# Nanobody substitutions against a Mesorhizobium DUF982 protein

The target is a DUF982 domain-containing protein from Mesorhizobium.

Target sequence: MDYLHFFSPVRISRGQGHPVEEVDNVAEAMVFLRKWPTGRRGPVYQCALNCCAAALSGQMSAEEARKAFTGFARITRLLDDDMALPVAGENMADIYALRR

Starting nanobody, numbered sequentially rather than by an antibody scheme: EVQLVESGGRLVRTGGSLRLSCAASGRTVIILTMGWFRQAPGKEREVVAAIKAFSGSAWHADFVKGRFTISRDNAKNTVYLQMNSLKPEDTAVYYCAAEVLSLDTYGVEDYWGQGTQVTVSS

Computed backbone of the complex, before any changes:
Amino acid sequence: MDYLHFFSPVRISRGQGHPVEEVDNVAEAMVFLRKWPTGRRGPVYQCALNCCAAALSGQMSAEEARKAFTGFARITRLLDDDMALPVAGENMADIYALRR
Amino acid sequence: EVQLVESGGRLVRTGGSLRLSCAASGRTVIILTMGWFRQAPGKEREVVAAIKAFSGSAWHADFVKGRFTISRDNAKNTVYLQMNSLKPEDTAVYYCAAEVLSLDTYGVEDYWGQGTQVTVSS
């Protein structure tokens, strides 16, 4: 699994009331993409999806997939402005919600 | 395609300790999160603790904080629940659960174990 880690996480902001998410590996990036709304899956989405799939199969490095995922996040206005820090309790709530 | 096997549940006395384990096996999946749920008779199933596979970030429900600790093995596919200072209220069937990414479909799937009984006597 270490081959899937990003050198640095991609920080995702979904907007008001949501904690900043850190995506630090290809598997988490793929999960994020699989949950993305179907009607908003344009060419940049497809590129990110294909690169993450290639990295999962060992055909591409995790860092190449990170670049594609970052490009998707930038175009869709998901990149965090950098100085917002996650609230620890709210991050734990995300884990809890995934279990439901 | 993924199998979760719990073990370690038994009868213990109030104040005692117990370690549950859950081994995941199966083909070509990536485990994202593993966790423990419990269900006492006549009550709804409730989440006890969870751990993210990549970061190792752990979460514990308030009713077990300071008493239970979730951890995972270096082998990556086994998760443990160390239960200390056990109370009769902890009596339940404990279930292991895993959120995985399928390498066949790239879909997210949830898997559950069969459960292991923990009984805490007065």

All structures and binding outcomes here are computed predictions, not measurements.

## Contacts across the three CDRs

Design 1 is T33S, in CDR1, and its predicted effect on binding is neutral. Binder Thr33 makes a backbone hydrogen bond to target Arg99, whereas Ser33 has no stable partner. The pose shifts: binder Glu99 pairs with target Arg99, while binder Ile30 leaves target Met1 and Ala27. Gains and losses appear to cancel, and the starting sequence remains the current lead.

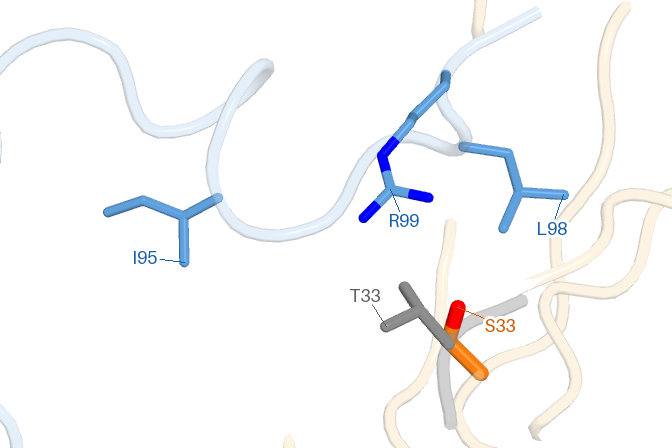
T33S, with the old side chain in gray, the new one in orange, and target Ile95, Leu98 and Arg99 in blue. Here and below, any dashes link polar atoms that lie close in one sampled model; the description keeps to bonds found in a majority of the models.

Design 2 assesses V108I, in CDR3; the binder is predicted to perform like the current lead. Both branched side chains rest against target Val31, so the extra carbon seems to be accommodated without adding much. Val108 stays.

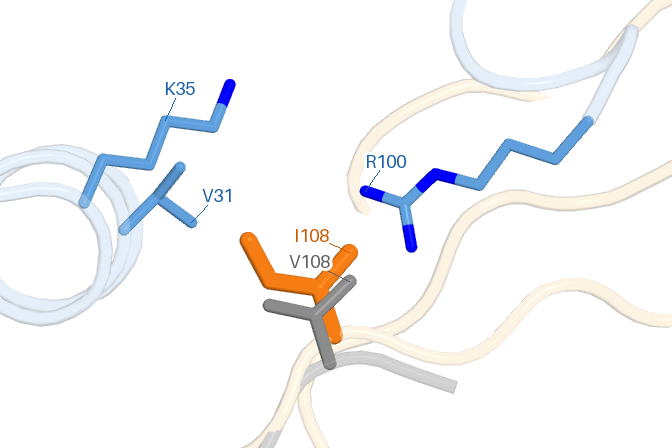
V108I beside target Val31, Lys35 and Arg100.

Design 3, the CDR2 variant F54L, may well bind less tightly than the current lead, according to the prediction. Binder Phe54 lies against target Met1, Leu4, His5, Asn25 and Ala27, and the variant has no reliable pose. Leucine is also hydrophobic, but probably cannot cover this patch as a broad, flat ring does. Phe54 is retained.

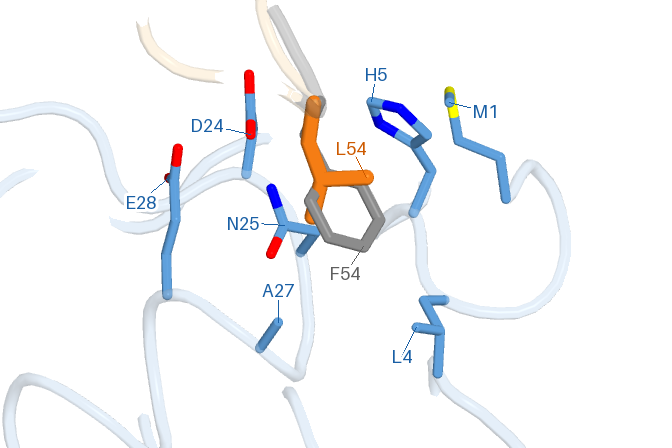
F54L among target Met1, Leu4, His5, Asn25 and Ala27.

Design 4 places L32Y/T105S in CDR1 and CDR3: a poorer predicted binder than the current lead. Binder Leu32 sits on Ala27 and Val31 of a target helix, while binder Thr105 only grazes target Arg34. The variant cannot be placed with confidence. Tyrosine may crowd the helix, but the two effects cannot be separated, and neither substitution is kept.

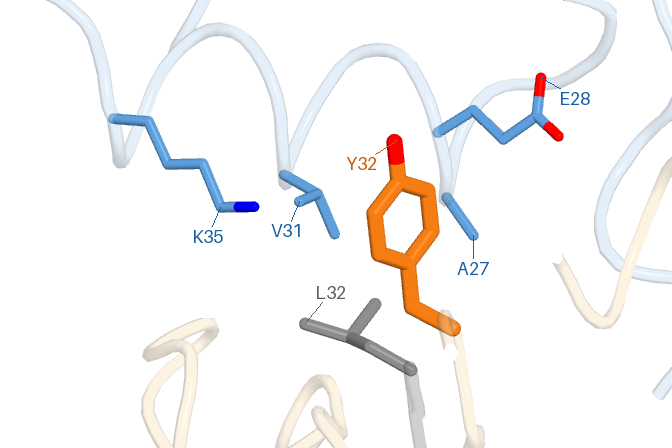
L32Y facing target Ala27, Glu28, Val31 and Lys35.

Design 5, S57R in CDR2, is predicted to make a better binder than the current lead. Binder Ser57 has no lasting contact, whereas the long, positively charged arginine forms a salt bridge with Glu22 on a target strand. Binder Lys52 also gains a hydrogen bond to that glutamate's backbone, although binder Phe54 loses target Ala27. The new charge pairing plausibly explains the improvement, and S57R is carried forward.

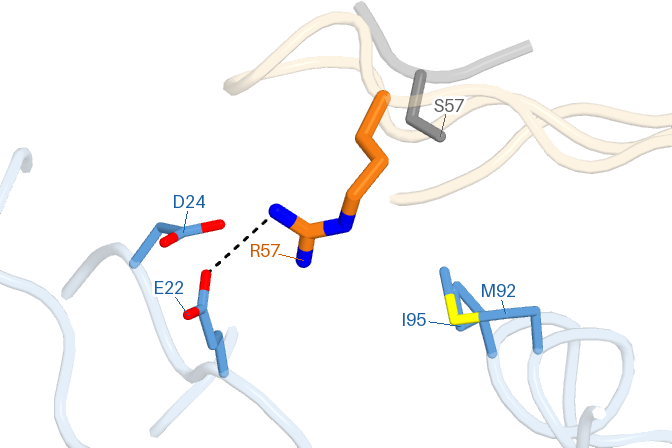
S57R near target Glu22, Asp24, Met92 and Ile95.

## The helix face and its surroundings

Design 6 is L32W, and its computed effect on binding is strongly detrimental. In the current lead, binder Leu32 touches target Ala27, Glu28 and Val31. With tryptophan, no dependable pose emerges. The rigid double ring is probably too bulky for this spot on the helix, and it is dropped.

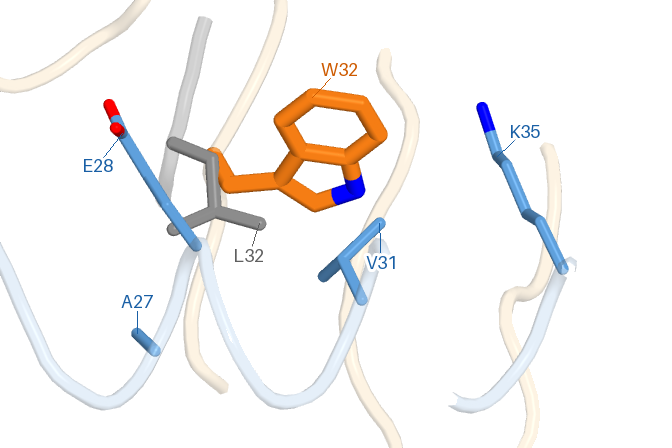
L32W against target Ala27, Glu28, Val31 and Lys35.

Design 7 assesses A97I, at the base of CDR3; the binder is expected to match the current lead. Binder Ala97 has no persistent contact in that lead, while isoleucine reaches the ring of target Tyr96. The added hydrophobic contact brings no evident advantage, so the alanine stays.

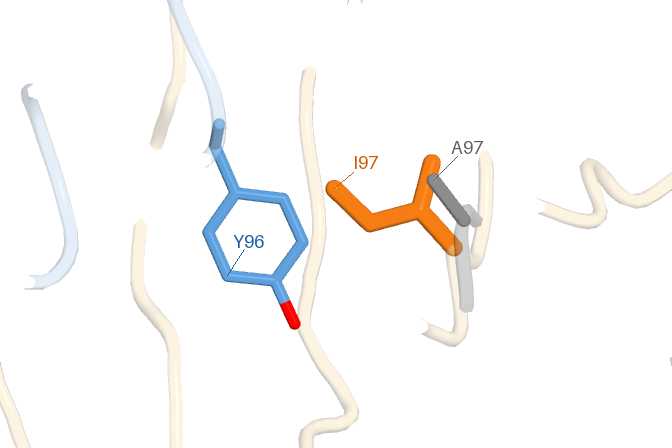
A97I next to target Tyr96.

Design 8, the CDR2 variant K52H, is modelled to bind far less tightly than the current lead. Binder Lys52 forms salt bridges with target Asp24 and Glu28 and a hydrogen bond to the backbone of target Glu22. The variant has no trustworthy pose. Histidine is shorter and mostly uncharged at neutral pH, so it presumably cannot serve this acidic cluster. Lys52 is retained.

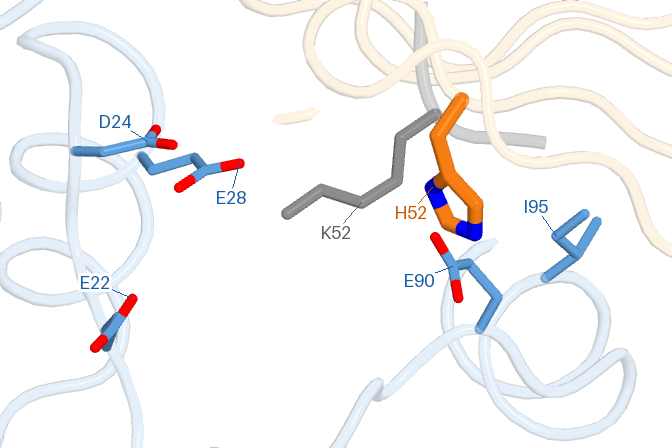
K52H with target Glu22, Asp24, Glu28, Glu90 and Ile95.

Design 9 puts L32E in the binder: predicted to be poorer than the current lead. Leucine's contacts with target Ala27, Glu28 and Val31 give way to an uncertain pose. A carboxylate here would face nonpolar side chains and a like charge, which suggests that polarity matters as well as size. The substitution is not kept.

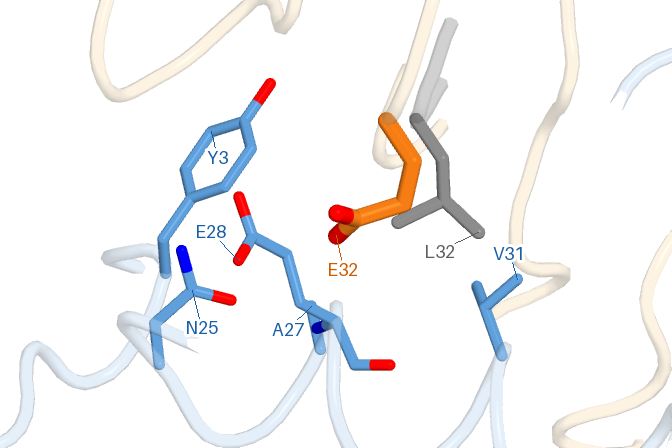
L32E near target Tyr3, Asn25, Ala27, Glu28 and Val31.

Design 10, L32I/E109Y, is predicted to leave the binder far poorer than the current lead. The first substitution reshapes the side chain lying on target Ala27, Glu28 and Val31. The second puts a large aromatic ring in place of a CDR3 glutamate that has no regular target partner. With no reliable pose, the contacts cannot show which is responsible, and the pair is set aside.

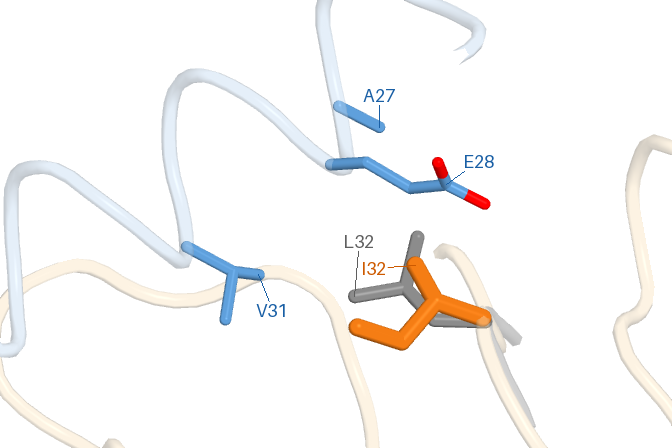
L32I laid onto the earlier design's pose, with target Ala27, Glu28 and Val31.

Design 11 is E99D, in CDR3, and its predicted effect is detrimental. Binder Glu99 forms a salt bridge with target Lys35. Aspartate instead meets target Ala97 and Leu98, hydrogen bonding to the latter's backbone. The pose shifts, and binder Lys52 gains target Asp94 but loses its hydrogen bond to target Glu22. Since the charge is unchanged, the shorter reach is the likely problem. Glu99 stays.

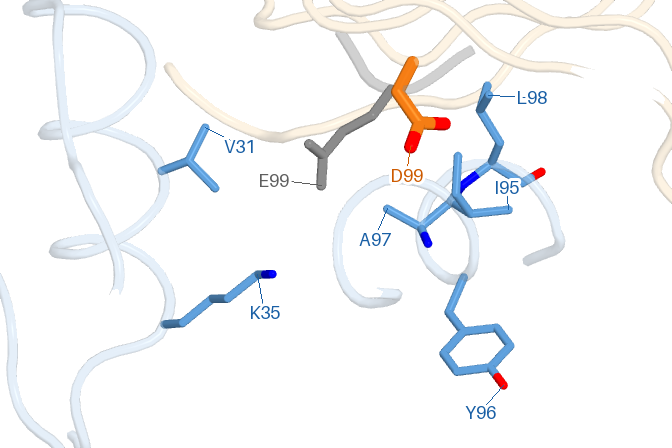
E99D with target Val31, Lys35, Ala97 and Leu98.

Design 12 assesses L32I alone; the binder is predicted to outperform the current lead by a wide margin. Isoleucine touches the same target residues as leucine: Ala27, Glu28 and Val31. The differences lie nearby, where binder Ile30 and Phe54 now rest against target Tyr3 and binder Ile31 makes a backbone hydrogen bond to it. Binder Phe54 gives up target Asn25, and binder Leu101 gives up target Leu56.

Branching closer to the backbone may set CDR1 in a shape that suits target Tyr3. The result also points to E109Y as the liability in design 10, at least alongside isoleucine. L32I joins S57R in the current lead.

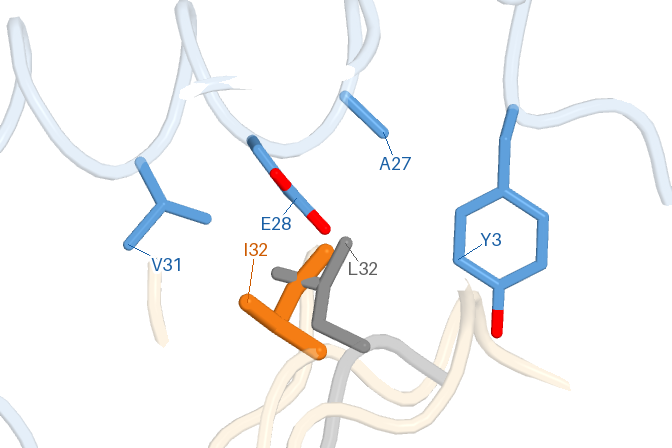
L32I beside target Tyr3, Ala27, Glu28 and Val31.

## The target's chain ends and acidic patch

Design 13, the I31L/D110E variant, may well bind as tightly as the current lead, by prediction. In CDR1, binder Leu31 keeps the backbone hydrogen bond to target Tyr3, as is reasonable for a main-chain interaction. In CDR3, Glu110 reaches target Arg100, where Asp110 has no steady partner. Binder Ile32 meanwhile loses target Glu28. Neither substitution is carried forward.

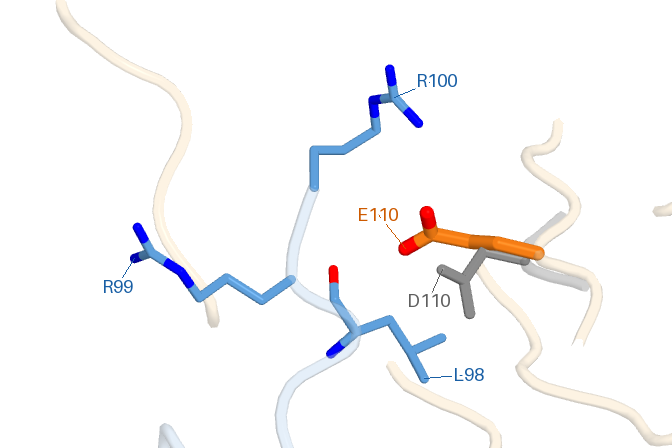
D110E alongside target Leu98, Arg99 and Arg100.

Design 14 puts K52R in the binder: computed to be on par with the current lead. In this lead, binder Lys52 only brushes target Glu28 and Asp94. Arginine forms a salt bridge with target Glu21 and leans on target Tyr96. Set beside K52H, this suggests that the position accepts either long, positive side chain. Lys52 stays.

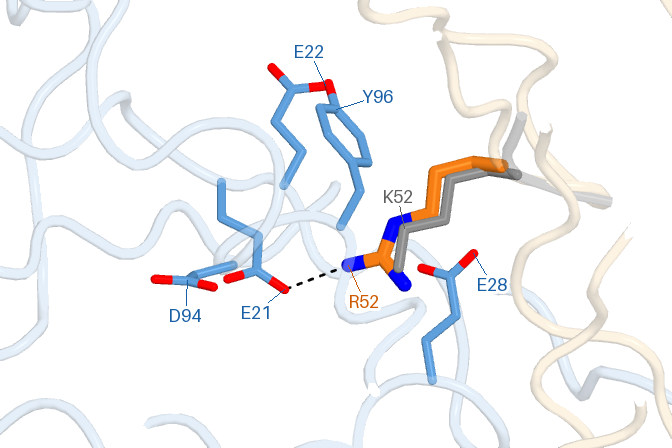
K52R among target Glu21, Glu22, Glu28, Asp94 and Tyr96.

## CDR3 and the helical surface

Design 15, L101H, is predicted to leave the binder much poorer than the current lead. Binder Leu101 covers target Ala27, Met30 and Val31, a nonpolar stretch of helix, and the variant finds no convincing pose. Histidine would probably bury polar nitrogens there without hydrogen-bond partners. Leu101 is retained.

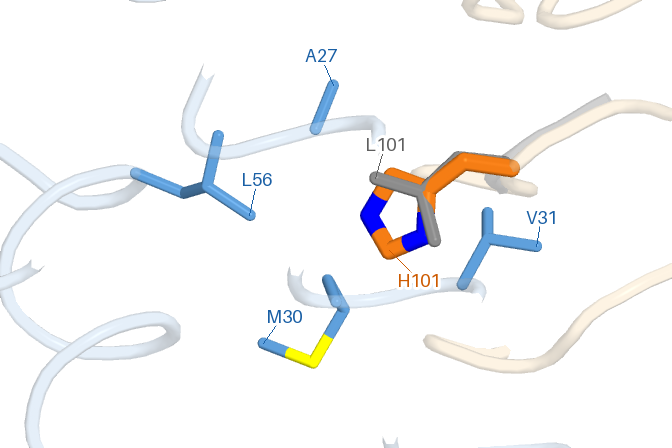
L101H facing target Ala27, Met30, Val31 and Leu56.

Design 16 is E99L/Y106G, and its modelled effect is strongly detrimental. Binder Leu99 touches target Leu98 but cannot form glutamate's salt bridge with target Lys35. Binder Gly106 keeps the backbone hydrogen bond to target Arg34 while losing tyrosine's contacts with target Met30, Ala53 and Leu56. The CDR1 and CDR2 contacts with target Tyr3 also disappear. Either substitution could be costly, and neither is kept.

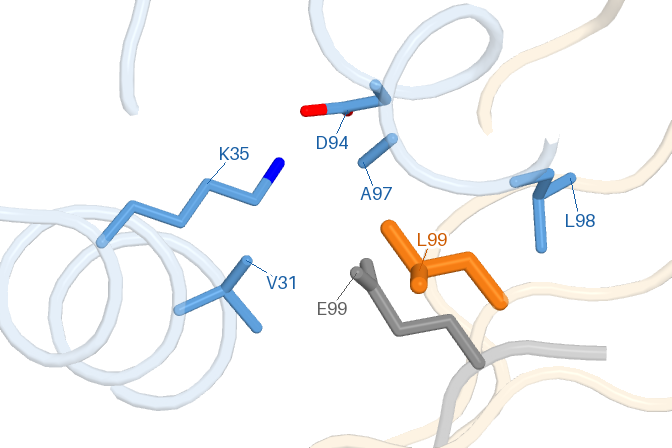
E99L with target Val31, Lys35, Asp94, Ala97 and Leu98.

Design 17 assesses T33R/Y106L; the binder is predicted to outperform the current lead. In CDR1, Arg33 lies against target Tyr96, whereas Thr33 touches target Leu98. In CDR3, Leu106 loses target Met30 but keeps the backbone hydrogen bond to target Arg34 and, unlike glycine, still meets target Ala53 and Leu56. Binder Lys52 also regains its salt bridge with target Asp24.

Arginine often sits well against aromatic rings, and leucine suits a nonpolar patch, so either could contribute. Both enter the current lead.

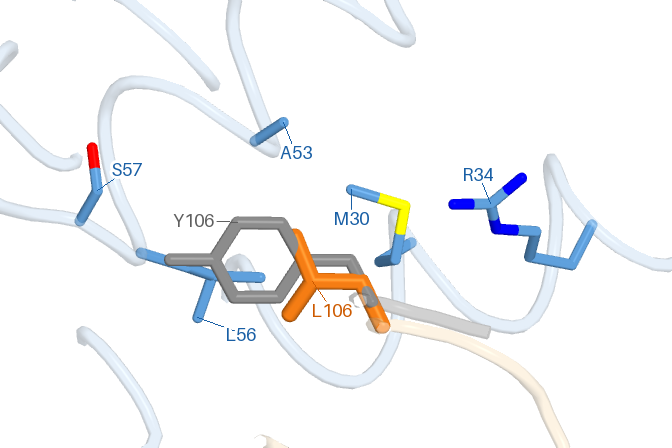
Y106L beside target Met30, Arg34, Ala53, Leu56 and Ser57.

## Around the target's C-terminal helix

Design 18, the CDR2 variant W59Y, is expected to bind about as tightly as the current lead. Binder Trp59 rests on target Met92, and tyrosine keeps that contact while adding target Glu90. Either aromatic side chain appears adequate against the methionine. Trp59 stays.

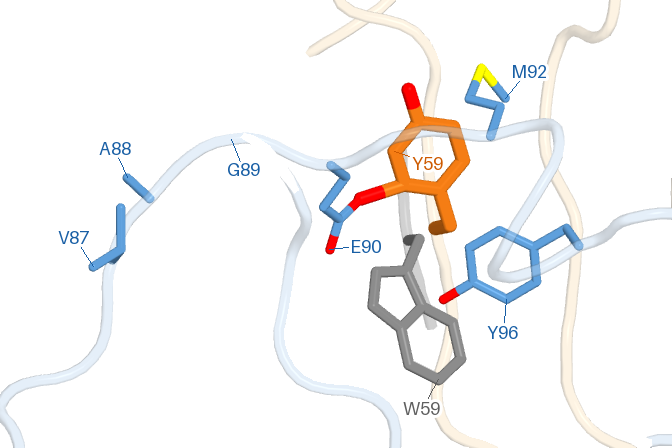
W59Y near target Gly89, Glu90, Met92 and Tyr96.

Design 19 puts R33I/K52N in the binder: predicted to be far poorer than the current lead. Binder Ile33 meets target Asp94 and Leu98 in place of Tyr96. Binder Asn52 only skims target Asp94, giving up lysine's bonds to target Glu22, Asp24 and Glu28. The pose shifts, with binder Ile31 losing target Tyr3 and binder Ile32 losing target Ala27 and Glu28. A penalty for removing the positive charge would agree with K52H, but R33I may share the blame. Neither is kept.

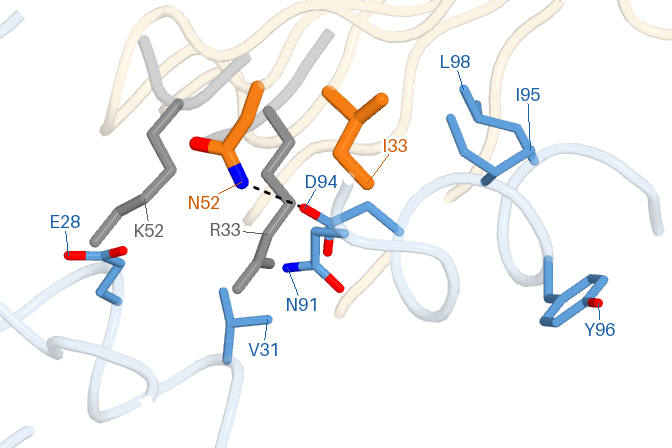
R33I/K52N with target Glu28, Asp94, Tyr96 and Leu98.

## The whole interface

The best design overall is design 17, which carries L32I/T33R/S57R/Y106L. It is predicted to bind far better than the starting nanobody, and its interface is modelled with confidence.

Final sequence: EVQLVESGGRLVRTGGSLRLSCAASGRTVIIIRMGWFRQAPGKEREVVAAIKAFSGRAWHADFVKGRFTISRDNAKNTVYLQMNSLKPEDTAVYYCAAEVLSLDTLGVEDYWGQGTQVTVSS

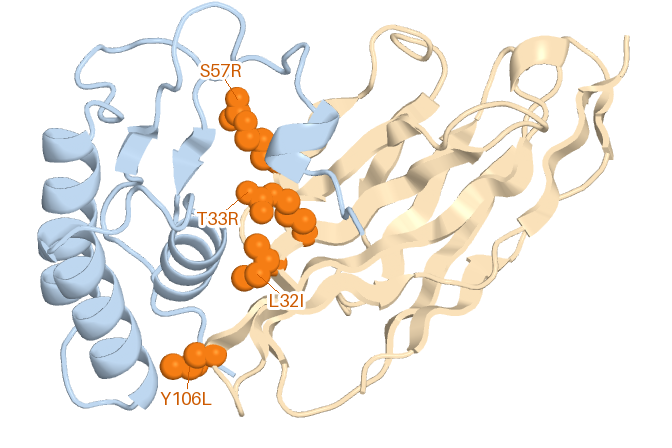
The final complex, with the target in pale blue, the binder in pale orange and the side chains that differ from the start as orange spheres.

The predictions favor aliphatic side chains on the target helix that carries Ala27, Met30 and Val31. Isoleucine does best of those tried at binder position 32, leucine suits 101, and valine or isoleucine serves at 108. Alongside this core, binder Ile30, the backbone of residue 31 and an aromatic Phe54 engage target Tyr3.

Around the core, they favor long side chains of complementary charge: arginine at binder position 57 for target Glu22, lysine or arginine at 52 for the neighboring acidic residues, and glutamate at 99 for target Lys35. Binder Arg33 on target Tyr96 and binder Leu106 on target Ala53 and Leu56 are supported only as a pair. Tryptophan or tyrosine at binder position 59 covers target Met92.

The binder changes to avoid, on these predictions, are tryptophan or glutamate at 32, histidine at 52 or 101, leucine at 54, a shorter acid at 99 and probably tyrosine at 109. L32Y/T105S, E99L/Y106G and R33I/K52N are disfavored as pairs. An extra contact with the target's C-terminal region, as from binder position 97 or 110, does not necessarily improve predicted binding.